Engineer: The target is a PqqD family chaperone from lasso peptide biosynthesis.

Its sequence is: MALHLRPDASTTDTEYGTVLLDEATGRYWQLNATASLALRTLLAGGTVDQAADALTEGYAVDAERARADVERLLTGMRAAKVVRG

The starting design, a 78-residue minibinder, is: SNKSAVKFVDSLFKMVKKLKHANREEILKLLEEQEKKAKSKEQKEALMNIIKWVIENSKDEEQKEILREYLKKLEAQQ

Predicted complex (target, then binder):
């Protein structure tokens, strides 16, 4: 159930958000603060609901928008082949 | 080639982490050092994109102004 980074993918947390690097290709993505929080929650073993809750608690985002944002992040990361699970 | 691309992107991330506590002079030095490393058009574009991302997400107005001015300089070189 838990989301995992692929072995060649890595993250760097910064004050501006998270940067995700695919070390096999050199492709990278810049995640803003809300995407960063969602990703950290999922990688820590959280569910989509738990990540969405974290967004609504930490930012001025309603629950439906938060869940949609988490699902969009997850879909994008799976499509980019940087995660497993 | 992928190793070279990864090394450049790693150096961008290290620069970004150093921006948190950098004063005006230090910001300019970090940007200049990174600009010198950007050999290809793709690397120059990556530098400009990371600067835009920092501007969008920073709460430090002075830092943002310095970055906007530097970005204008880089864009003028295109």
């Amino acid at each position: 159930m838990a989301l995992h980074l692929r072995p060649d993918a890595s993250t760097t947390d910064t004050e501006y958000g998270t940067v995700l690097l695919d070390e096999a290709t050199g492709r990278y993505w810049q995640l803003n603060a809300t995407a960063s929080l969602a990703l950290r929650t999922l990688l820590a073993g959280g569910t989509v609901d738990q990540a969405a809750d974290a967004l609504t608690e930490g930012y001025a985002v309603d629950a439906e928008r938060a869940r949609a944002d988490v699902e969009r992040l997850l879909t994008g990361m799976r499509a980019a082949k940087v995660v497993r699970g | 080639s992928n190793k070279s691309a990864v090394k450049f992107v790693d150096s961008l991330f290290k620069m970004v982490k150093k921006l948190k506590h950098a004063n005006r002079e230090e910001i300019l030095k970090l940007l200049e050092e990174q600009e010198k490393k950007a050999k290809s058009k793709e690397q120059k574009e990556a530098l400009m994109n990371i600067i835009k991302w920092v501007i969008e997400n920073s709460k430090d107005e002075e830092q943002k102004e310095i970055l906007r001015e530097y970005l204008k300089k880089l864009e003028a070189q295109q």

Where on the target does it sit?

Analyst: On a surface made mostly of strands and loops, within the stretch from target Thr12 to Ala33. Tyr16, Val19, Leu21 and Tyr28 offer aromatic and aliphatic surface there, while Glu15 and Glu23 are acidic loop residues. The binder meets this site mainly with helices 1 and 3. Every structure and every effect on binding here is a computed prediction, not a measurement.

Engineer: Each round builds on the running best, initially the starting design. What does Ile50→Gln/Val54→Gln in helix 3 do?

Analyst: It comes out far behind in the prediction. Binder Ile50 rests against target Gln30, and Val54 against target Tyr16, but with two glutamines the binder cannot be placed reliably. Polar amides probably replace that nonpolar packing poorly, though the two swaps cannot be separated.

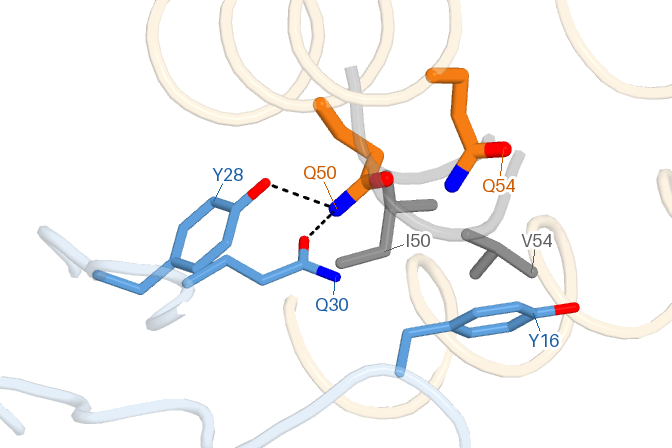
Ile50→Gln/Val54→Gln is shown with old side chains in gray, new ones in orange, and target Tyr16, Tyr28 and Gln30 in blue. The close-ups each come from a single predicted structure, whose polar contacts are dashed; only those that persist from model to model count as bonds in the text.

Engineer: And Phe13→Val/Trp53→Asn, in helices 1 and 3?

Analyst: That is predicted to bind worse. Phe13 covers target Thr12, Val19, Leu21 and Tyr28, whereas valine reaches only Thr12 and Thr14. Trp53 spans target Tyr16 through Val19 plus Gln30; asparagine instead meets Asn32 and hydrogen-bonds to the Leu31 backbone. The binder also shifts, plausibly because both large rings are gone.

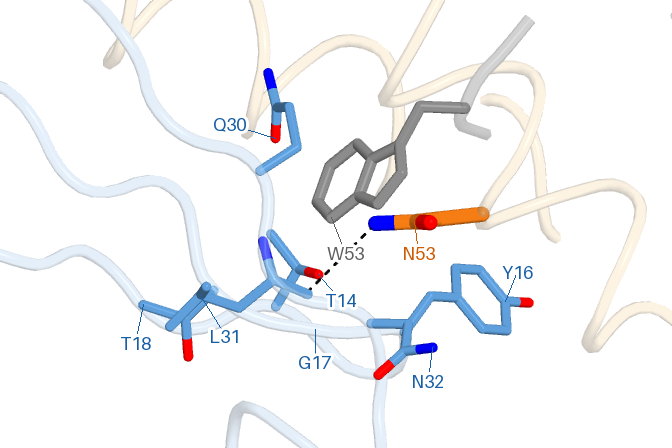
Trp53→Asn is shown among target residues including Tyr16, Gln30, Leu31 and Asn32.

Engineer: What about Val16→Gly/Ala46→His, in the same two helices?

Analyst: Predicted affinity falls sharply. Binder Val16 lies against target Thr14 and Tyr16, while Ala46 only grazes target Tyr28. The variant has no dependable bound arrangement. Glycine removes a side chain and tends to loosen helices, but the bulkier histidine could also contribute.

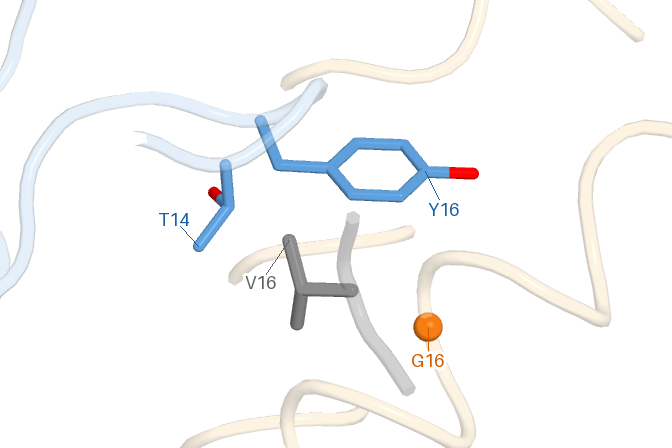
Binder Val16→Gly appears beside target Thr14 and Tyr16.

Engineer: How does Ile50→Gln/Trp53→Thr fare?

Analyst: It is predicted to bind far worse, and its position on the target becomes uncertain. Both original residues touch target Gln30, and threonine seems too small to cover the stretch from target Tyr16 to Val19 as tryptophan does.

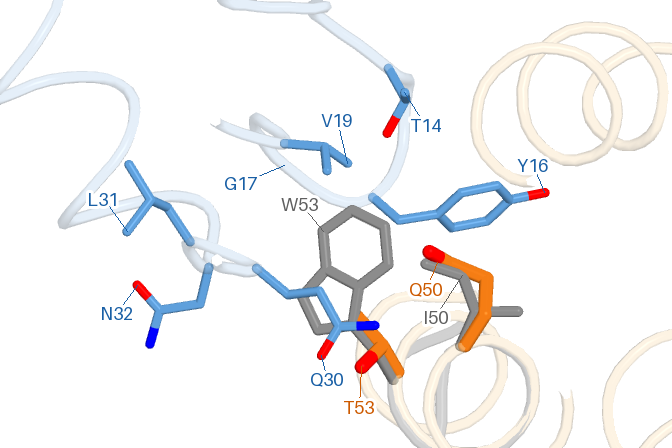
Ile50→Gln/Trp53→Thr is laid onto the earlier pose, near target Tyr16, Val19 and Gln30.

Engineer: And Val6→Tyr/Val16→Gln, both in helix 1?

Analyst: This pair lands far behind in the prediction. The valines touch target Glu23 and target Thr14 and Tyr16, respectively, and no trustworthy complex emerges without them. Crowding at binder position 6 or polarity at 16 could be responsible.

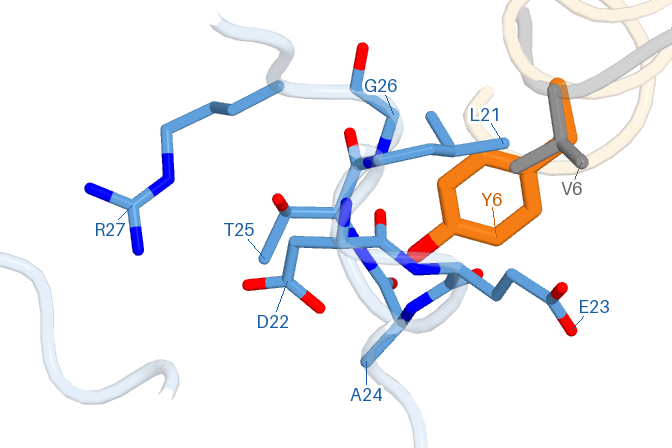
Val6→Tyr is laid onto the earlier pose, beside target Leu21 through Arg27.

Engineer: What happens with Ala5→Tyr/Phe13→Leu in that helix?

Analyst: Predicted affinity rises, making this the running best. Ala5 only brushes target Gly26, whereas tyrosine lies against Gly26 and Tyr28. Leu13 keeps target Thr12 and Val19 but gives up Leu21 and Tyr28. Elsewhere, binder Asn49 gains a backbone hydrogen bond to target Gln30, and binder Lys17 leaves target Thr12. Either swap could account for the gain.

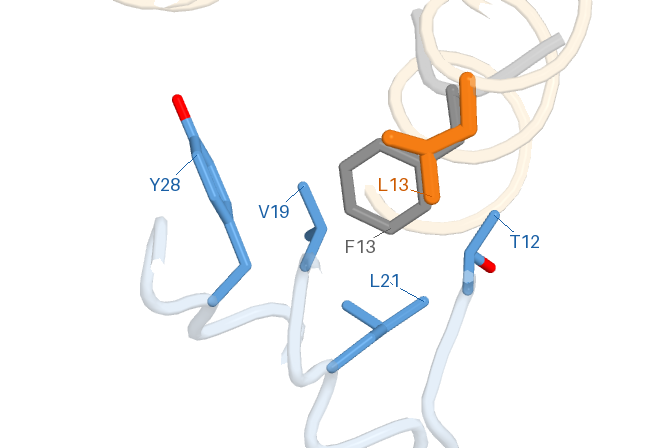
Phe13→Leu is shown with target Thr12, Val19, Leu21 and Tyr28.

Engineer: From there, what does Tyr5→Val do?

Analyst: It comes out ahead in the prediction, so the running best now carries Val5 and Leu13. Valine loses target Tyr28 and only skims Gly26. However, binder Val6 gains target Leu21, Trp53 gains target Thr14, and Asn49 hydrogen-bonds to target Tyr28, although Gln63 stops packing against target Tyr16. A smaller side chain may let its neighbours settle closer.

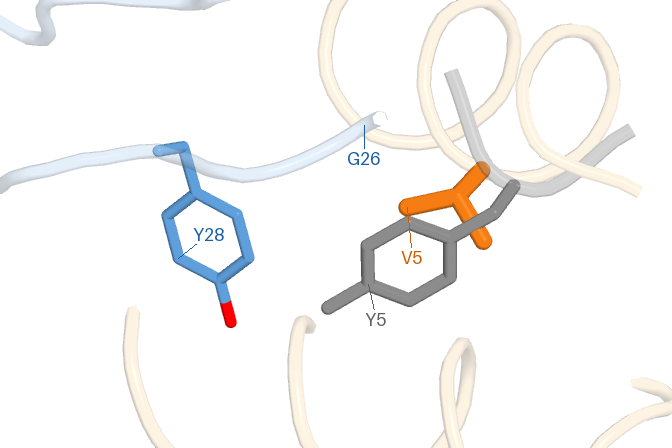
Tyr5→Val appears beside target Gly26 and Tyr28.

Engineer: What about Leu13→Val/Val16→Glu?

Analyst: Predicted affinity falls steeply, with no reliable placement for the binder. The original pair covers target Thr12, Val19, Thr14 and Tyr16. Shortening one side chain and charging the other probably spoils that patch, since burying a carboxylate is costly.

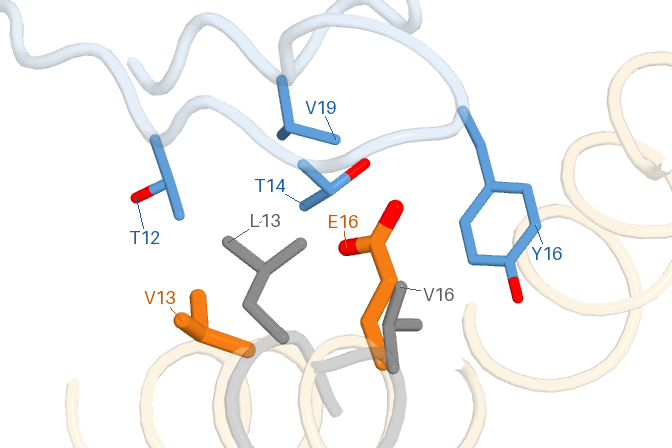
Leu13→Val/Val16→Glu is laid onto the earlier pose, with target Thr12, Thr14, Tyr16 and Val19.

Engineer: And Trp53→Leu on its own?

Analyst: It is predicted to bind much worse. In the running best, Trp53 touches target Thr14, Tyr16 through Val19, and Gln30, and hydrogen-bonds to the Leu31 backbone. Leucine retains only Tyr16, and new helix 1 contacts do not compensate. Being hydrophobic is apparently not enough here.

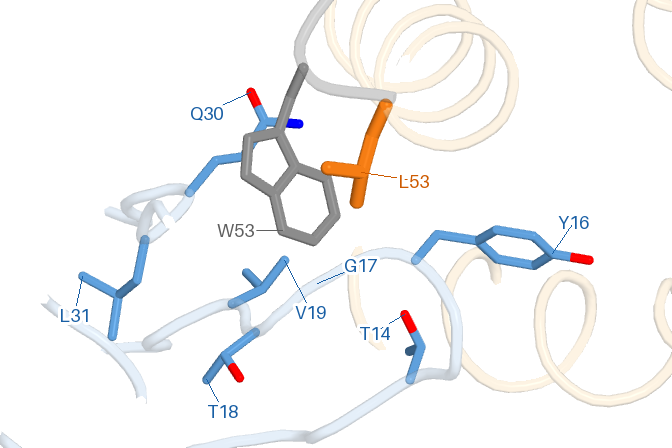
Trp53→Leu is shown with target Thr14, Tyr16 through Val19, Gln30 and Leu31.

Engineer: How does Ile50→Leu compare, one turn along the helix?

Analyst: It is about level in the prediction, so Ile50 stays. In the running best, isoleucine only grazes target Val19 and Gln30, and leucine grazes just Gln30. Such light contact seems to accommodate either isomer.

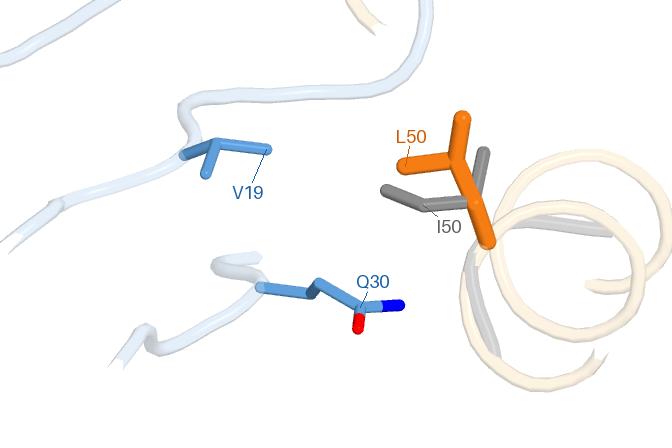
Ile50→Leu appears near target Val19 and Gln30.

Engineer: What does the round with Ala46→Glu show?

Analyst: Predicted affinity is essentially unchanged, and alanine is kept. Both residues lie against target Tyr28. Binder Asn49 loses its hydrogen bond to that tyrosine, which suggests that this bond is dispensable.

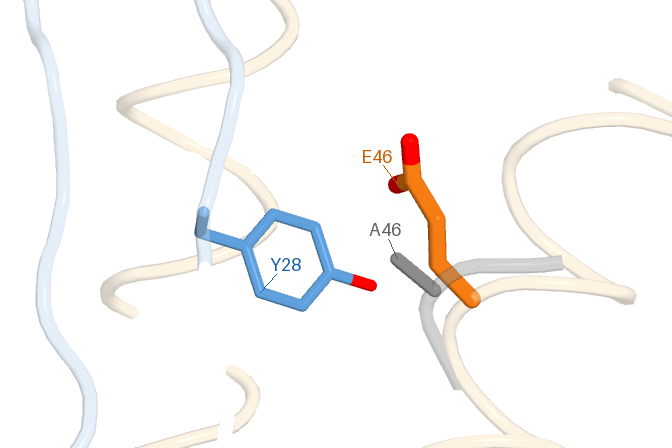
Ala46→Glu is shown beside target Tyr28.

Engineer: And Trp53→Val?

Analyst: That comes out far behind in the prediction, without a credible bound position. Valine lacks both the broad ring and the NH that can bond to the target Leu31 backbone, which probably explains the loss.

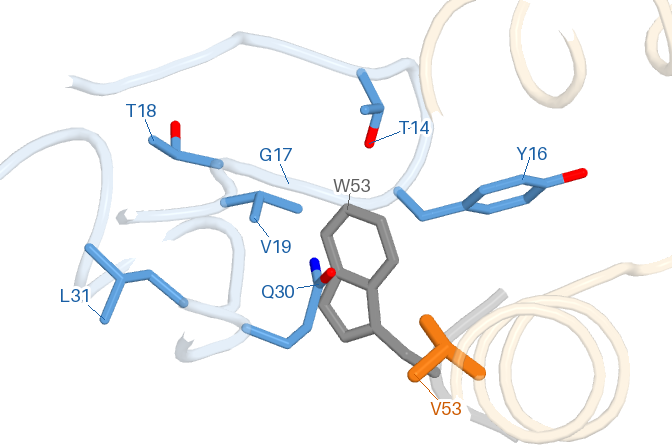
Trp53→Val appears among target residues including Tyr16, Val19, Gln30 and Leu31.

Engineer: What about Asn57→Asp, at the end of helix 3?

Analyst: It is predicted to bind worse. Both side chains touch target Tyr16 and Asn32, so the contacts do not explain it. One possibility is that a negative charge is harder to shield from water there than a neutral amide.

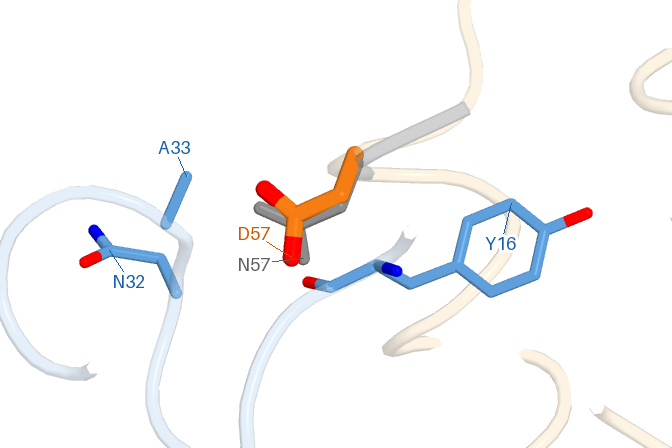
Asn57→Asp is shown with target Tyr16, Asn32 and Ala33.

Engineer: How does Lys20→Asn in helix 1 fare?

Analyst: The prediction hardly moves, and Lys20 stays. Either residue touches target Glu15, and binder Val9 picks up target Leu21 in the variant. The positive charge seems to add little here, despite its acidic neighbour.

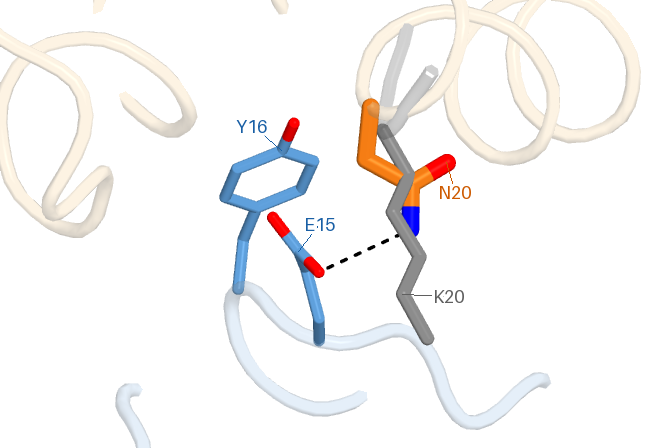
Lys20→Asn appears beside target Glu15 and Tyr16.

Engineer: And Glu45→Ile in helix 3?

Analyst: It is predicted to bind about as well, and is not carried forward. Glutamate just brushes target Tyr28, and isoleucine makes no consistent contact, so the added hydrophobic surface apparently goes unused.

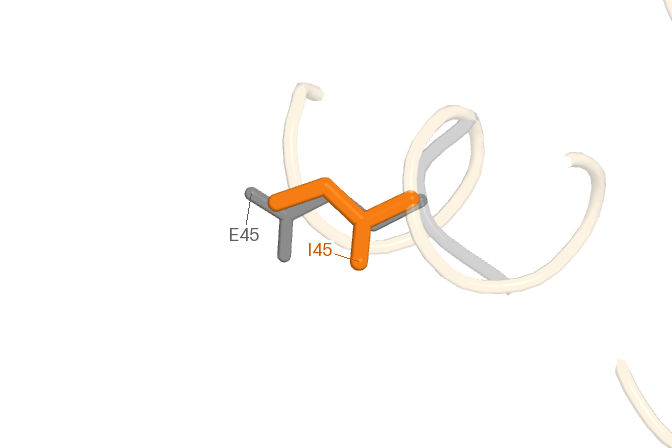
Glu45→Ile is shown with no target residue close enough to draw.

Engineer: What does Val16→Tyr do?

Analyst: Predicted affinity falls a long way. Valine's contacts with target Thr14 and Tyr16 vanish, and the new ring finds no steady partner. Binder Trp53 loses target Thr14 and its bond to Leu31, while binder Asn2 loses its bond to target Ala24. Helix 1 gains contacts with target Leu21, Glu23 and Gly26, so an oversized ring may be tilting the binder.

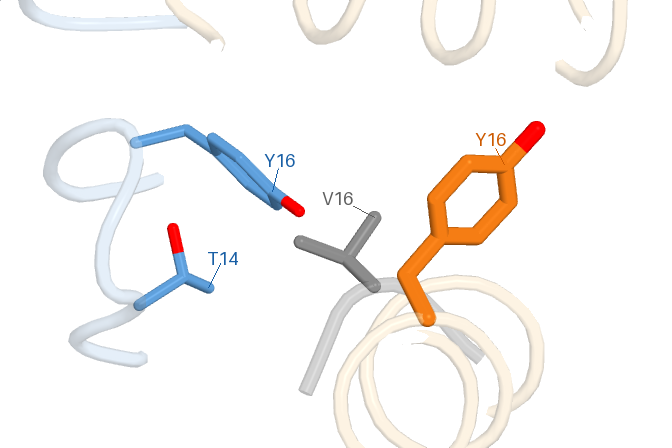
Binder Val16→Tyr is shown with target Thr14 and Tyr16.

Engineer: How about Glu45→Leu/Trp53→Tyr?

Analyst: The pair is predicted to bind far worse. Leu45 loses the faint contact with target Tyr28. Tyr53 touches target Tyr16, Val19, Gln30 and Leu31, and hydrogen-bonds to the backbones of Gly17, Thr18 and Leu31, but no longer packs against Thr14, Gly17 or Thr18. The single swaps make position 53 the likelier cause, suggesting that extra hydrogen bonds cannot replace tryptophan's fit.

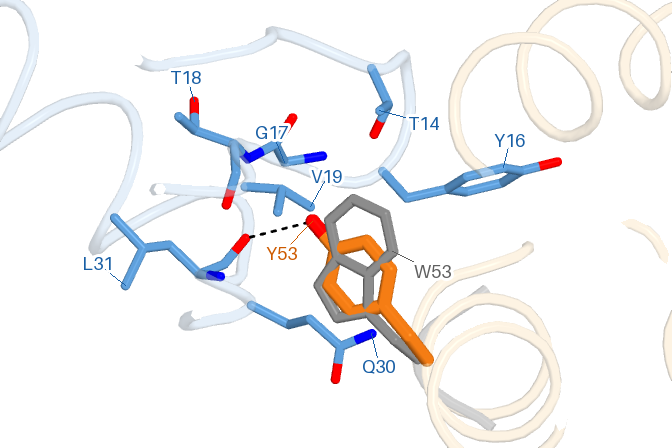
Trp53→Tyr appears with target Thr14, Tyr16 through Val19, Gln30 and Leu31.

Engineer: And Asp10→Lys in helix 1?

Analyst: It comes out ahead in the prediction and becomes the running best. Aspartate scarcely reaches target Leu21, whereas lysine lies against it and forms a salt bridge with target Glu23. Binder Val9 also gains Leu21. Lysine plausibly suits both neighbours, with a hydrocarbon stem for the leucine and a positive tip for the glutamate.

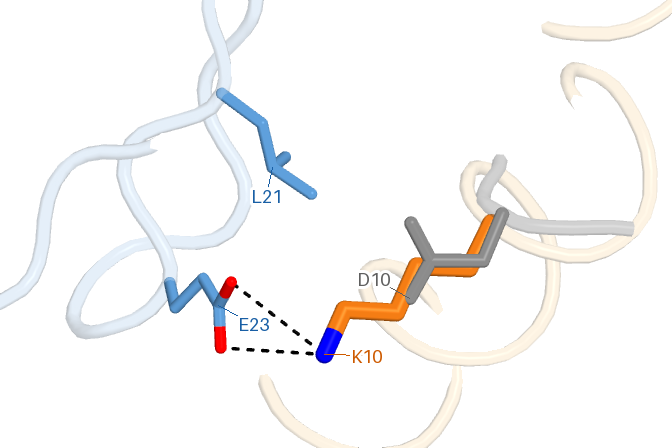
Asp10→Lys is shown beside target Leu21 and Glu23.

Engineer: What about Asn2→Ser, at the start of that helix?

Analyst: Predicted affinity holds about steady, so Asn2 stays. Both residues hydrogen-bond to the backbone of target Ala24 and touch Thr25, so either small polar side chain seems to serve.

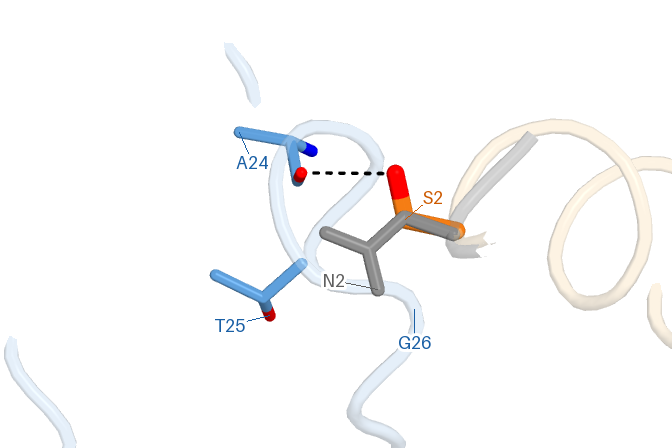
Asn2→Ser appears with target Ala24, Thr25 and Gly26.

Engineer: Which design is best overall?

Analyst: The one carrying Ala5→Val/Asp10→Lys/Phe13→Leu relative to the start. It is predicted to bind far better than the starting design, with a confidently modelled interface.

Its sequence is: SNKSVVKFVKSLLKMVKKLKHANREEILKLLEEQEKKAKSKEQKEALMNIIKWVIENSKDEEQKEILREYLKKLEAQQ

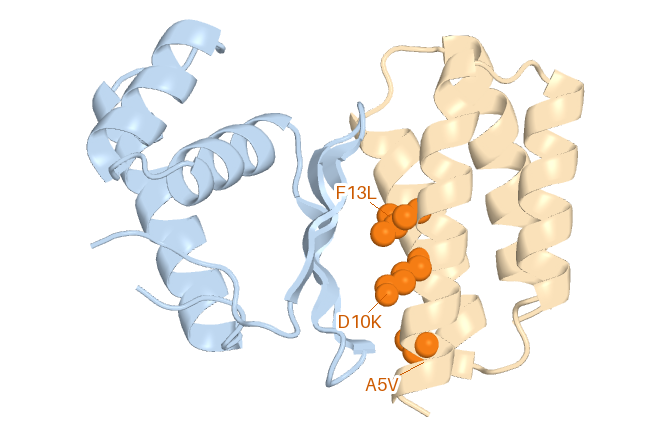
The whole final complex shows the target in pale blue and the binder in pale orange, with side chains that differ from the start as orange spheres.

Engineer: So what does this target want from a binder?

Analyst: The predictions favor tryptophan at binder position 53, spread across target Thr14, Tyr16 through Val19, and Gln30, and bonded to the Leu31 backbone. They also favor compact, nonpolar valine at binder position 16, against target Thr14 and Tyr16. Binder Val54, Asn57, Ser58 and Gln63 surround that same tyrosine.

Along helix 1, they favor lysine at 10 to reach target Leu21 and Glu23, with binder Val6 and Val9 also covering Leu21. Valine is preferred to tyrosine at 5, alongside leucine at 13, whose own contribution is not isolated. Binder positions 2, 20, 45, 46 and 50 each tolerate the single swap tried.

The predictions argue against replacing Trp53, putting a large ring at 16, or placing aspartate at 57. With less certainty, because those swaps come in pairs, they also disfavor glycine or polar residues at 16, valine at 13, and glutamine at 50 and 54.